# Side-chain changes in a minibinder against a core-binding domain protein

The target was a core-binding (CB) domain-containing protein from Enterobacteriaceae.

Target sequence: MSKNIFSYAEFYGFLQALPDLGIVPEATARNLKESSLRLFNVTSPLPETDIRDLDVNEVVGDYKMFSSVDVSRATIQSYKSRLLSAIQKFVEFQQLKYGVVMESIPQEESVKPKRRKRVDGKHENALEAIKTFALPIPIRDGLILRIENMPMDLSFDEAERIATIIKSFAIK

Starting minibinder: SDREAEEAALQSEQRTLIRKGREVYREIEEAFARNGGDEEDPEAVALVEIFEFLHNQIQEVIARIEALQQ

In silico complex, binder last:
Amino acid sequence: MSKNIFSYAEFYGFLQALPDLGIVPEATARNLKESSLRLFNVTSPLPETDIRDLDVNEVVGDYKMFSSVDVSRATIQSYKSRLLSAIQKFVEFQQLKYGVVMESIPQEESVKPKRRKRVDGKHENALEAIKTFALPIPIRDGLILRIENMPMDLSFDEAERIATIIKSFAIK
Amino acid sequence: SDREAEEAALQSEQRTLIRKGREVYREIEEAFARNGGDEEDPEAVALVEIFEFLHNQIQEVIARIEALQQ
Repeated sequence: MSKNIFSYAEFYGFLQALPDLGIVPEATARNLKESSLRLFNVTSPLPETDIRDLDVNEVVGDYKMFSSVDVSRATIQSYKSRLLSAIQKFVEFQQLKYGVVMESIPQEESVKPKRRKRVDGKHENALEAIKTFALPIPIRDGLILRIENMPMDLSFDEAERIATIIKSFAIK
Repeated sequence: SDREAEEAALQSEQRTLIRKGREVYREIEEAFARNGGDEEDPEAVALVEIFEFLHNQIQEVIARIEALQQ
């Protein structure tokens, strides 16, 4: 029933409308919209998230980490600056629209920065038959993990690689 | 709508994949800290392959979300 007028859902709608609102020049509006939505395509906040509480450093960090292209530090800083500007304009717009005064107690807030912070392989064919064996590993009652083609000449490094891969899928 | 429900499900999957990717990335950083930046280290190689798998999955989810938003 009471809606958060500063929610991400409201901010998303504001960004979509921004080129038509006349608050900024149209080219500026398109740049703010495009850069902000590009960030959110990687990290999409929950619709009810209060945009004033958004961790902008986490958003741009996720974008840099998961972007399909190598993104320069200058570009990241530009996207961060544009997102902060868009948020500020949104907050001001909503305050005017709904008559929220600066000195009344809104639920205030500050954005809190938080922490923090990387590859490819090769394959080759073998000509000779490598002897293999089935290795049953009992994990729990009623469950045996079977490795059907365990090489007889498995190296320590190969075993470590297998263990690392398996561990990354374990539930913590 | 069905489209909105599909978009929300994809966004939830995206958030989960991002969380897993951050965890693997941190493990890569820790592995490099332990081994002095050795890119041939088997643990680092395995973690990087997993990160690349997650990265590809995230790109596929992003593309599906973008298609729904057109």

Every structure and outcome described here was predicted by computation, and none was measured experimentally.

## 1. Position 52

The first variant changed the binder's glutamate 52 to methionine, at a second-helix site with no steady target contact. The predicted effect on binding, judged against the starting design, was neutral. The binder shifted, but Met52 also found no lasting partner, and the change was dropped.

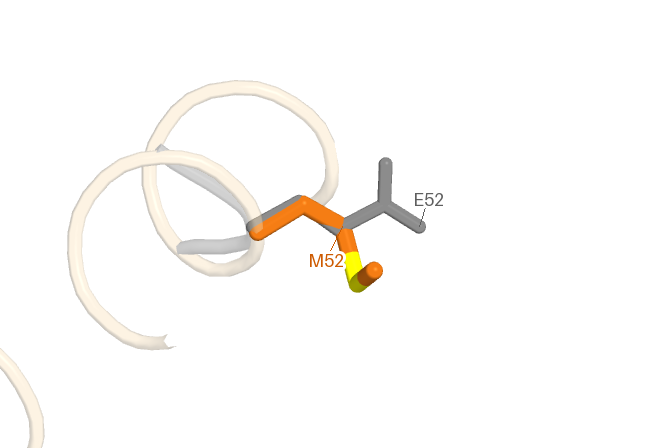
Glutamate 52 to methionine, with no target residue near enough to draw; close-ups show old side chains in gray, new ones in orange and target residues in blue. Dashes in these pictures mark polar contacts in a single prediction; the text goes by what most predictions agree on, which may be fewer bonds.

## 2. Position 62

Isoleucine 62, which lay against the target's Val42, was changed to arginine. The complex was predicted to bind less tightly than the starting design. No reliable binding arrangement emerged, perhaps because a long, charged side chain fitted poorly beside this target loop.

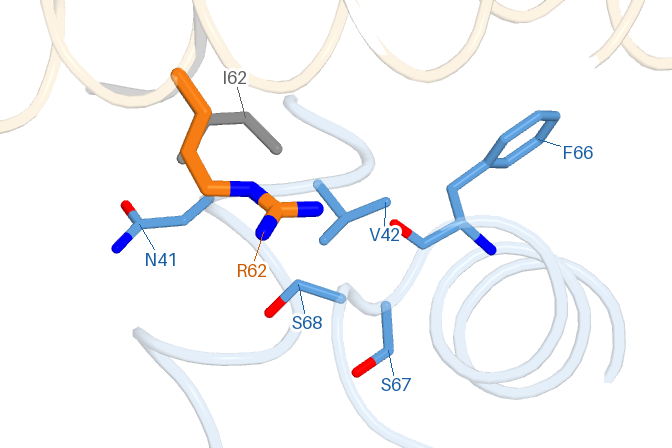
Isoleucine 62 to arginine, with the target's Asn41, Val42 and Phe66.

## 3. Positions 15 and 59

This variant changed arginine 15 to lysine and glutamine 59 to arginine. Arg15 had hydrogen-bonded to the target's Ser44 backbone and touched Leu46; Gln59 had bonded to its Phe66 backbone and touched Ser68. The modelled complex seemed more loosely bound, and its geometry was uncertain. Either change could have disturbed a backbone hydrogen bond, and neither was kept.

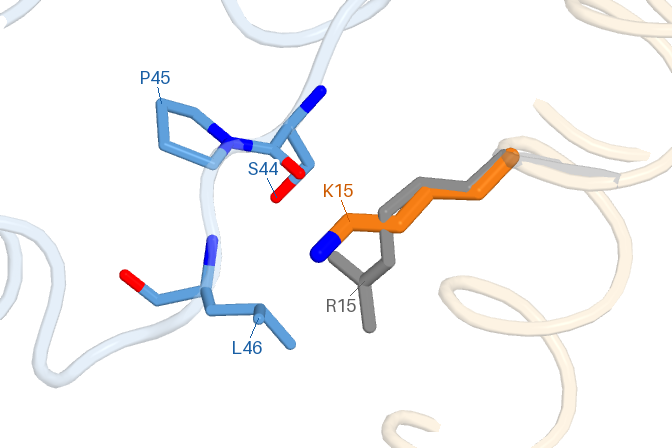
Arginine 15 to lysine, with the target's Ser44, Pro45 and Leu46.

## 4. Positions 18 and 69

Isoleucine 18, which rested on the target's Val42 and Phe66, was changed to valine, and glutamine 69, which grazed its Asn41, to arginine. The model expected improved binding, and this became the best design so far. In a shifted arrangement, Val18 met the target's Asp62 and Phe66, while Arg69 only brushed Tyr12 and Asn41. The smaller valine may have let the first helix settle differently, but the two contributions could not be separated.

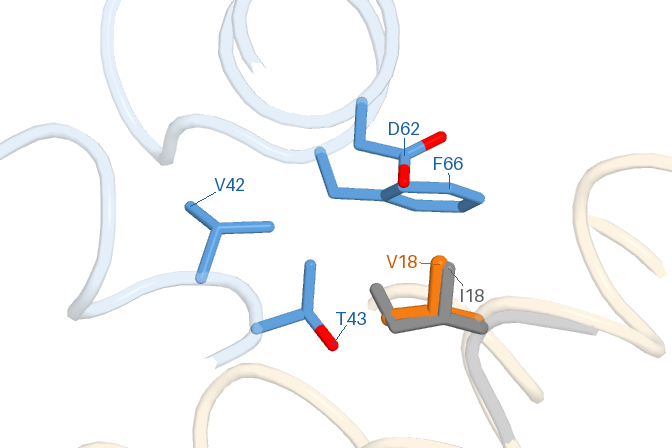
Isoleucine 18 to valine, with the target's Val42, Thr43, Asp62 and Phe66.

## 5. Position 62

Isoleucine 62, now touching both Asn41 and Val42 of the target, was changed to threonine. The prediction came out better than for the best design so far, and the change was carried forward. Thr62 retained only the Asn41 contact. A compact, polar side chain plausibly suited this asparagine better than either isoleucine or the much longer arginine.

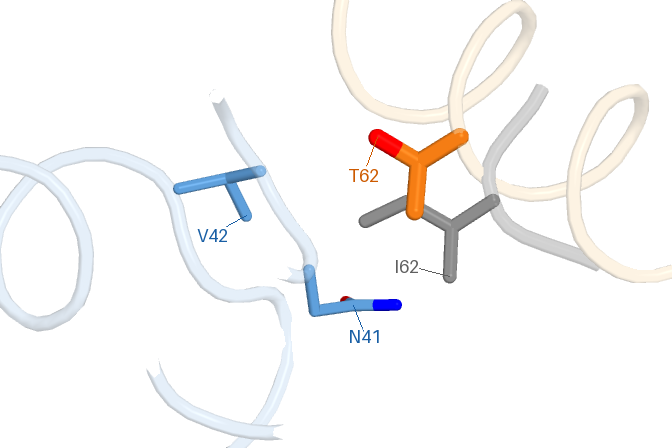
Isoleucine 62 to threonine, with the target's Asn41 and Val42.

## 6. Positions 55 and 62

Histidine 55 was changed to serine and threonine 62 to histidine; they had contacted the target's Phe66 and Asn41, respectively. The binder was predicted to hold the target far less firmly, and could not be placed reliably. Removing a ring from Phe66, adding bulk beside Asn41, or both might have been responsible.

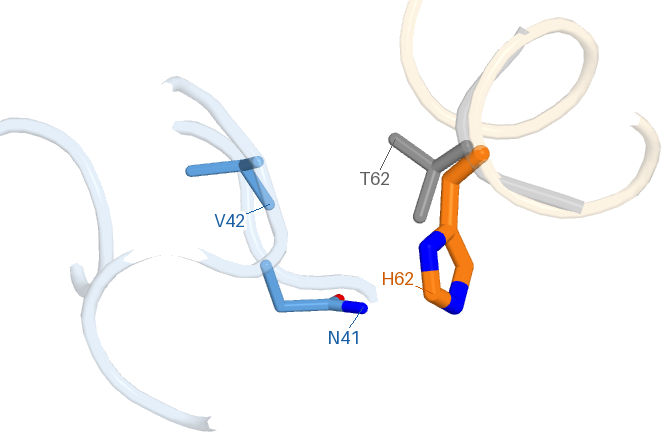
Threonine 62 to histidine, with the target's Asn41 and Val42.

## 7. Positions 22 and 32

Arginine 22, which formed salt bridges with the target's Glu58 and Asp62, was changed to glutamine. Phenylalanine 32, without a steady target contact, was changed to valine. The predicted effect was a large reduction in binding, with no dependable arrangement. Neutral glutamine could not replace the salt bridges, although the smaller residue at 32 may also have mattered.

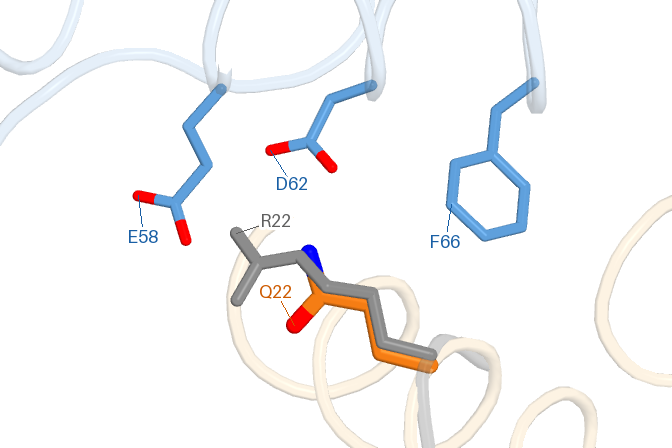
Arginine 22 to glutamine, with the target's Glu58, Asp62 and Phe66.

## 8. Positions 56 and 66

This variant changed asparagine 56 to histidine and glutamate 66 to glutamine. Asn56 had no regular partner, whereas Glu66 hydrogen-bonded to the target's Asn41. The complex was predicted to bind about as tightly as the best design so far, which was retained. His56 gained no steady contact and Gln66 only skimmed Asn41, suggesting that the hydrogen bond was dispensable.

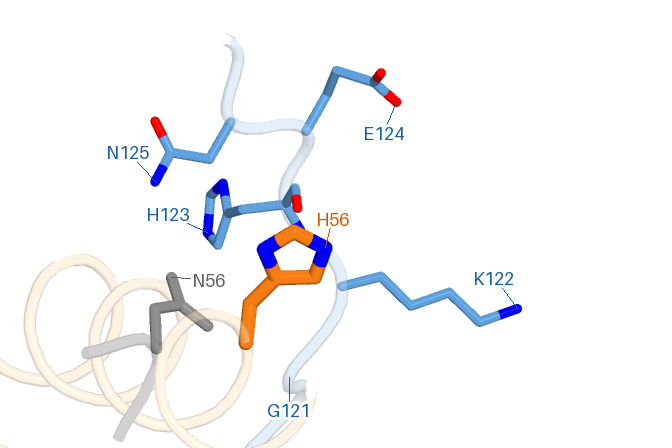
Asparagine 56 to histidine, with the target's Gly121 to Asn125.

## 9. Positions 22 and 25

Arginine 22, paired with the target's Glu58 and Asp62, was changed to asparagine, and tyrosine 25, lying on its Met65, to arginine. The modelled complex seemed much more loosely bound and had no well-defined geometry. Loss of the salt bridges was again a likely cause, and a positive charge one helical turn away evidently did not compensate.

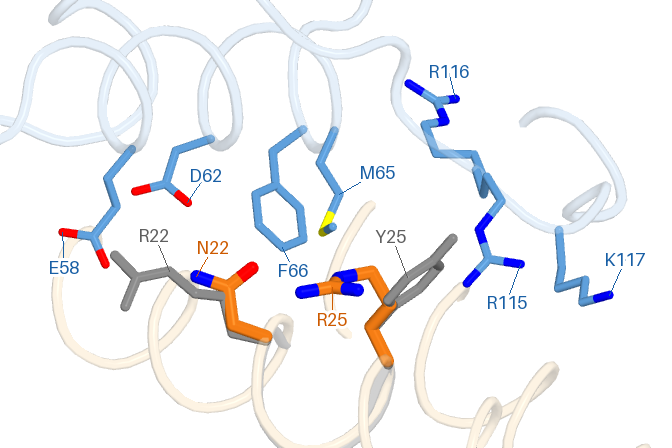
Arginine 22 to asparagine and tyrosine 25 to arginine, with the target's Glu58, Asp62, Met65 and Arg116.

## 10. Positions 22 and 55

Arginine 22 was changed to valine and histidine 55 to tyrosine. The former had bridged the target's Glu58 and Asp62, and the latter had leaned on its Phe66. The model expected greatly diminished binding and offered no trustworthy arrangement. Like the earlier changes at 22, valine removed the charge, so the result said little about tyrosine itself.

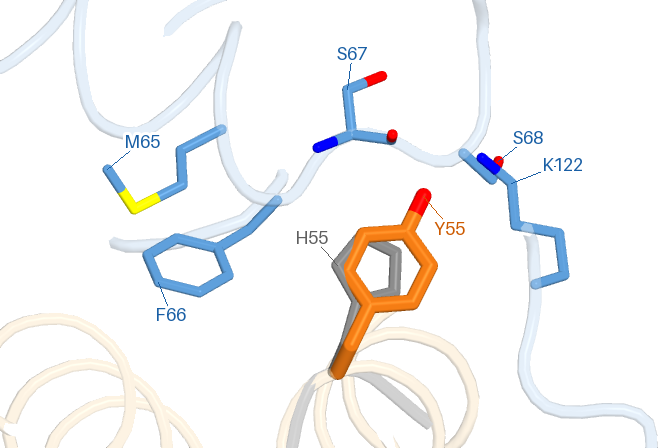
Histidine 55 to tyrosine, with the target's Met65, Phe66, Ser67 and Ser68.

## 11. Position 46

Alanine 46, which touched the target's Pro136, was changed to tyrosine. The prediction showed essentially no difference, and alanine stayed. Tyr46 made no steady contact, and as the binder shifted, its Phe53 left the target's Phe133 and Met152. These contacts therefore appeared to contribute little.

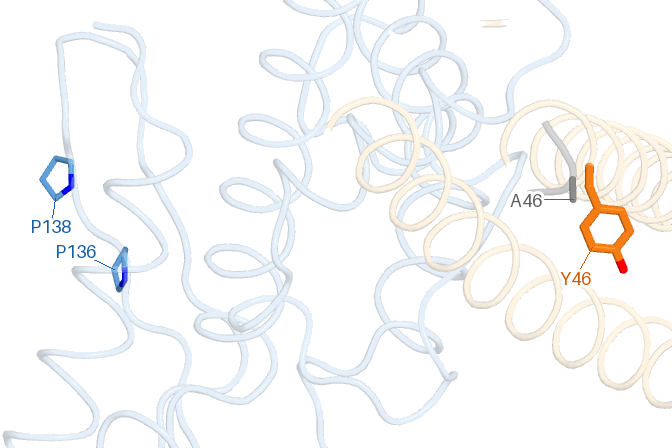
Alanine 46 to tyrosine, with the target's Pro136 and Pro138.

## 12. Position 55

Histidine 55, in contact with the target's Phe66, was changed to phenylalanine. The binder was predicted to hold the target more firmly, making this the best design so far. Phe55 kept the same partner, although the binder's Gln59 no longer rested on the target's Ser68. A nonpolar ring probably complemented Phe66 better than the polar imidazole had.

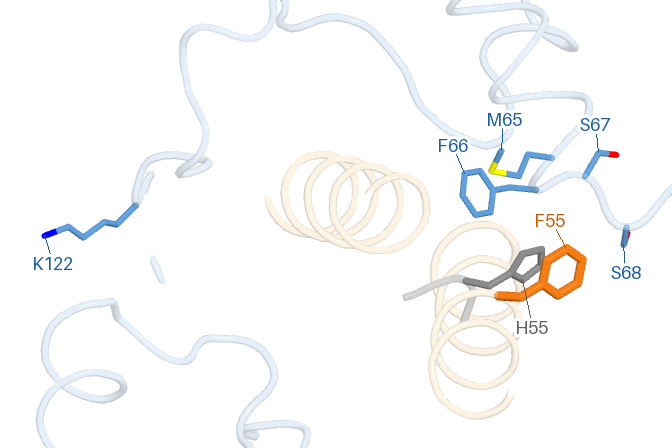
Histidine 55 to phenylalanine, with the target's Met65, Phe66, Ser67 and Ser68.

## 13. Positions 13 and 18

This variant changed glutamate 13 to tyrosine and valine 18 to glutamine. Glu13 had formed a salt bridge with the target's Lys131, and Val18 had nestled against its Thr43, Asp62 and Phe66. The predicted effect was a large reduction in binding, and the new contacts could not be assigned reliably. A longer, polar residue beside Phe66 may have been unfavorable, but the lost salt bridge could also have contributed.

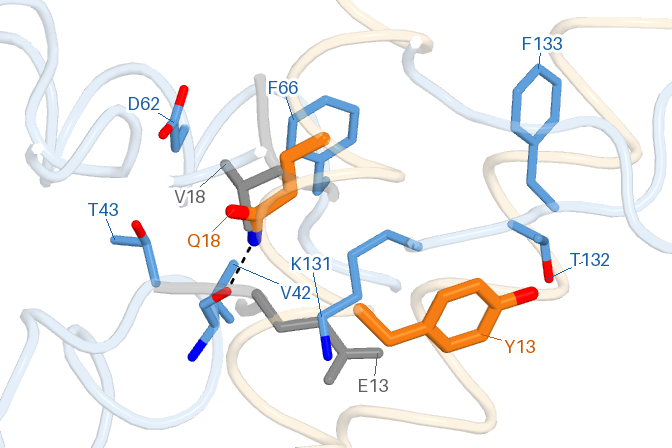
Valine 18 to glutamine and glutamate 13 to tyrosine, with the target's Thr43, Asp62, Phe66 and Lys131.

## 14. Positions 22 and 49

Arginine 22, by now touching and salt-bridged to the target's Asp62 alone, was changed to lysine. Glutamate 49, which just reached the target's Arg146, was changed to alanine. The complex was predicted to bind more tightly than the best design so far, and both changes were kept.

After a shift, Lys22 paired with both Glu58 and Asp62 and lay against the target's Asp62 and Phe66. The binder's Val18 lost its Asp62 contact, and Ala49 had no steady partner. Lysine preserved the charge and may have fitted the site better, though neither change was tested alone.

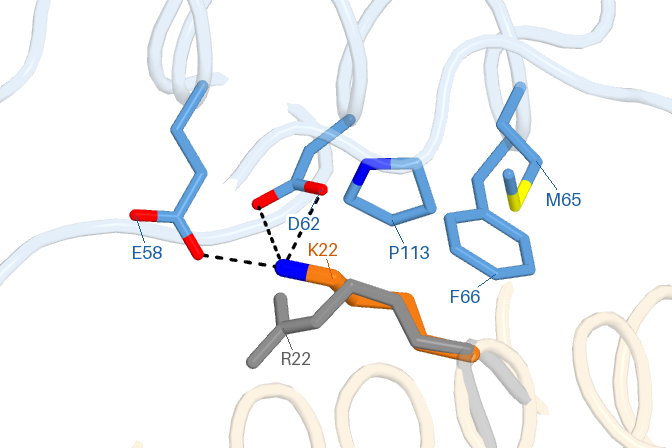
Arginine 22 to lysine, with the target's Glu58, Asp62, Met65 and Phe66.

## 15. Position 30

Glutamate 30, a first-helix residue with no lasting target contact, was changed to alanine. The modelled complex seemed about as tightly bound as before. Despite a shift of the binder, Ala30 also stayed out of the interface, and it was not adopted.

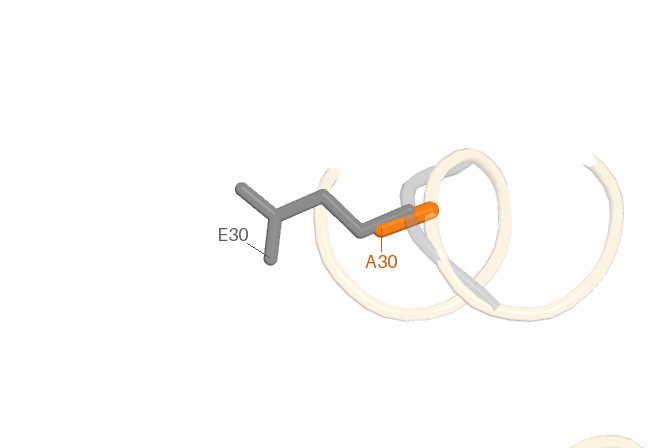
Glutamate 30 to alanine, with no target residue close enough to show.

## 16. Position 25

Tyrosine 25, which covered the target's Met65 and hydrogen-bonded to its Arg116 backbone, was changed to glycine. The model expected essentially unaltered binding, and tyrosine was retained. The binder moved and Gly25 kept neither interaction, so the contacts did not explain the result. It did suggest that losing this ring had not been the main problem in variant 9.

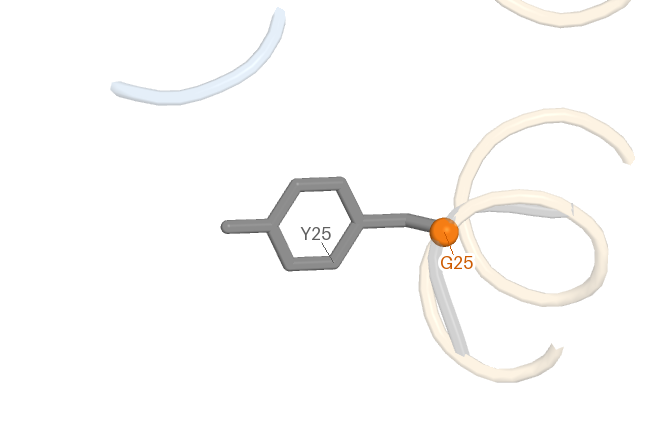
Tyrosine 25 to glycine, with no target residue within drawing range.

## 17. Position 5

Alanine 5, which had no steady target partner, was changed to arginine. The prediction was about the same as for the best design so far. The binder shifted, but Arg5 likewise made no persistent contact and was not kept.

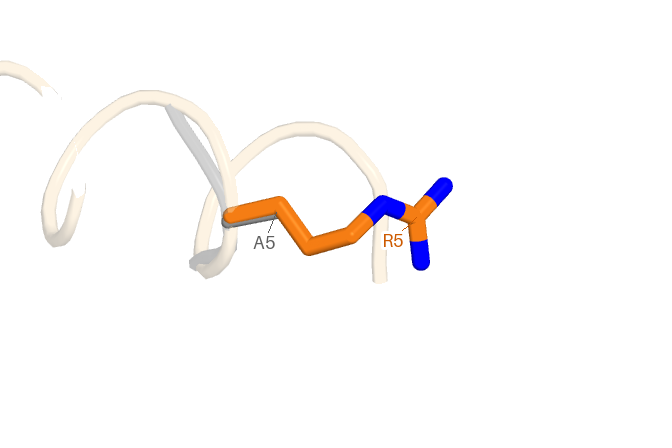
Alanine 5 to arginine, with no target residue near enough to appear.

## The final design and what the predictions favored

Variant 14 was the best overall, carrying Val18, Lys22, Ala49, Phe55, Thr62 and Arg69. It was predicted to bind far better than the starting design, and its interface was modelled with confidence.

Final sequence: SDREAEEAALQSEQRTLVRKGKEVYREIEEAFARNGGDEEDPEAVALVAIFEFLFNQIQEVTARIEALRQ

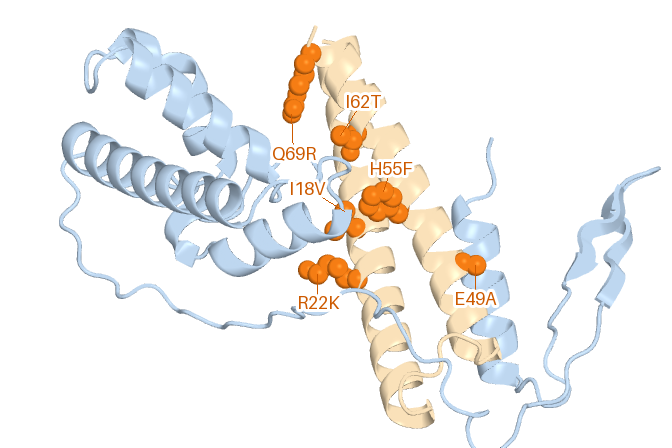
The final complex, with the target in pale blue, the binder in pale orange and side chains that differ from the start as orange spheres.

The predictions favored nonpolar packing around the target's Phe66, supplied by the binder's Val18, Phe51, Phe55 and Ile58. Of these, only Phe55 was shown to help on its own, and Phe51 and Ile58 were never varied. Beside this cluster, the target's Glu58 and Asp62 appeared to require a positive side chain at binder position 22. Near its Asn41, a small, polar threonine was preferred at binder position 62. The binder's Gln14, Arg15 and Gln59 hydrogen-bonded to the backbone of target loops, although none was tested alone.

The predictions argued against arginine at binder position 62 and a neutral residue at 22, the latter always tested alongside another change. More tentatively, they disfavored glutamine at 18, serine at 55 and histidine at 62. The changes tried at binder positions 5, 30, 46, 52, 56 and 66, like removal of the Tyr25 ring, made little predicted difference.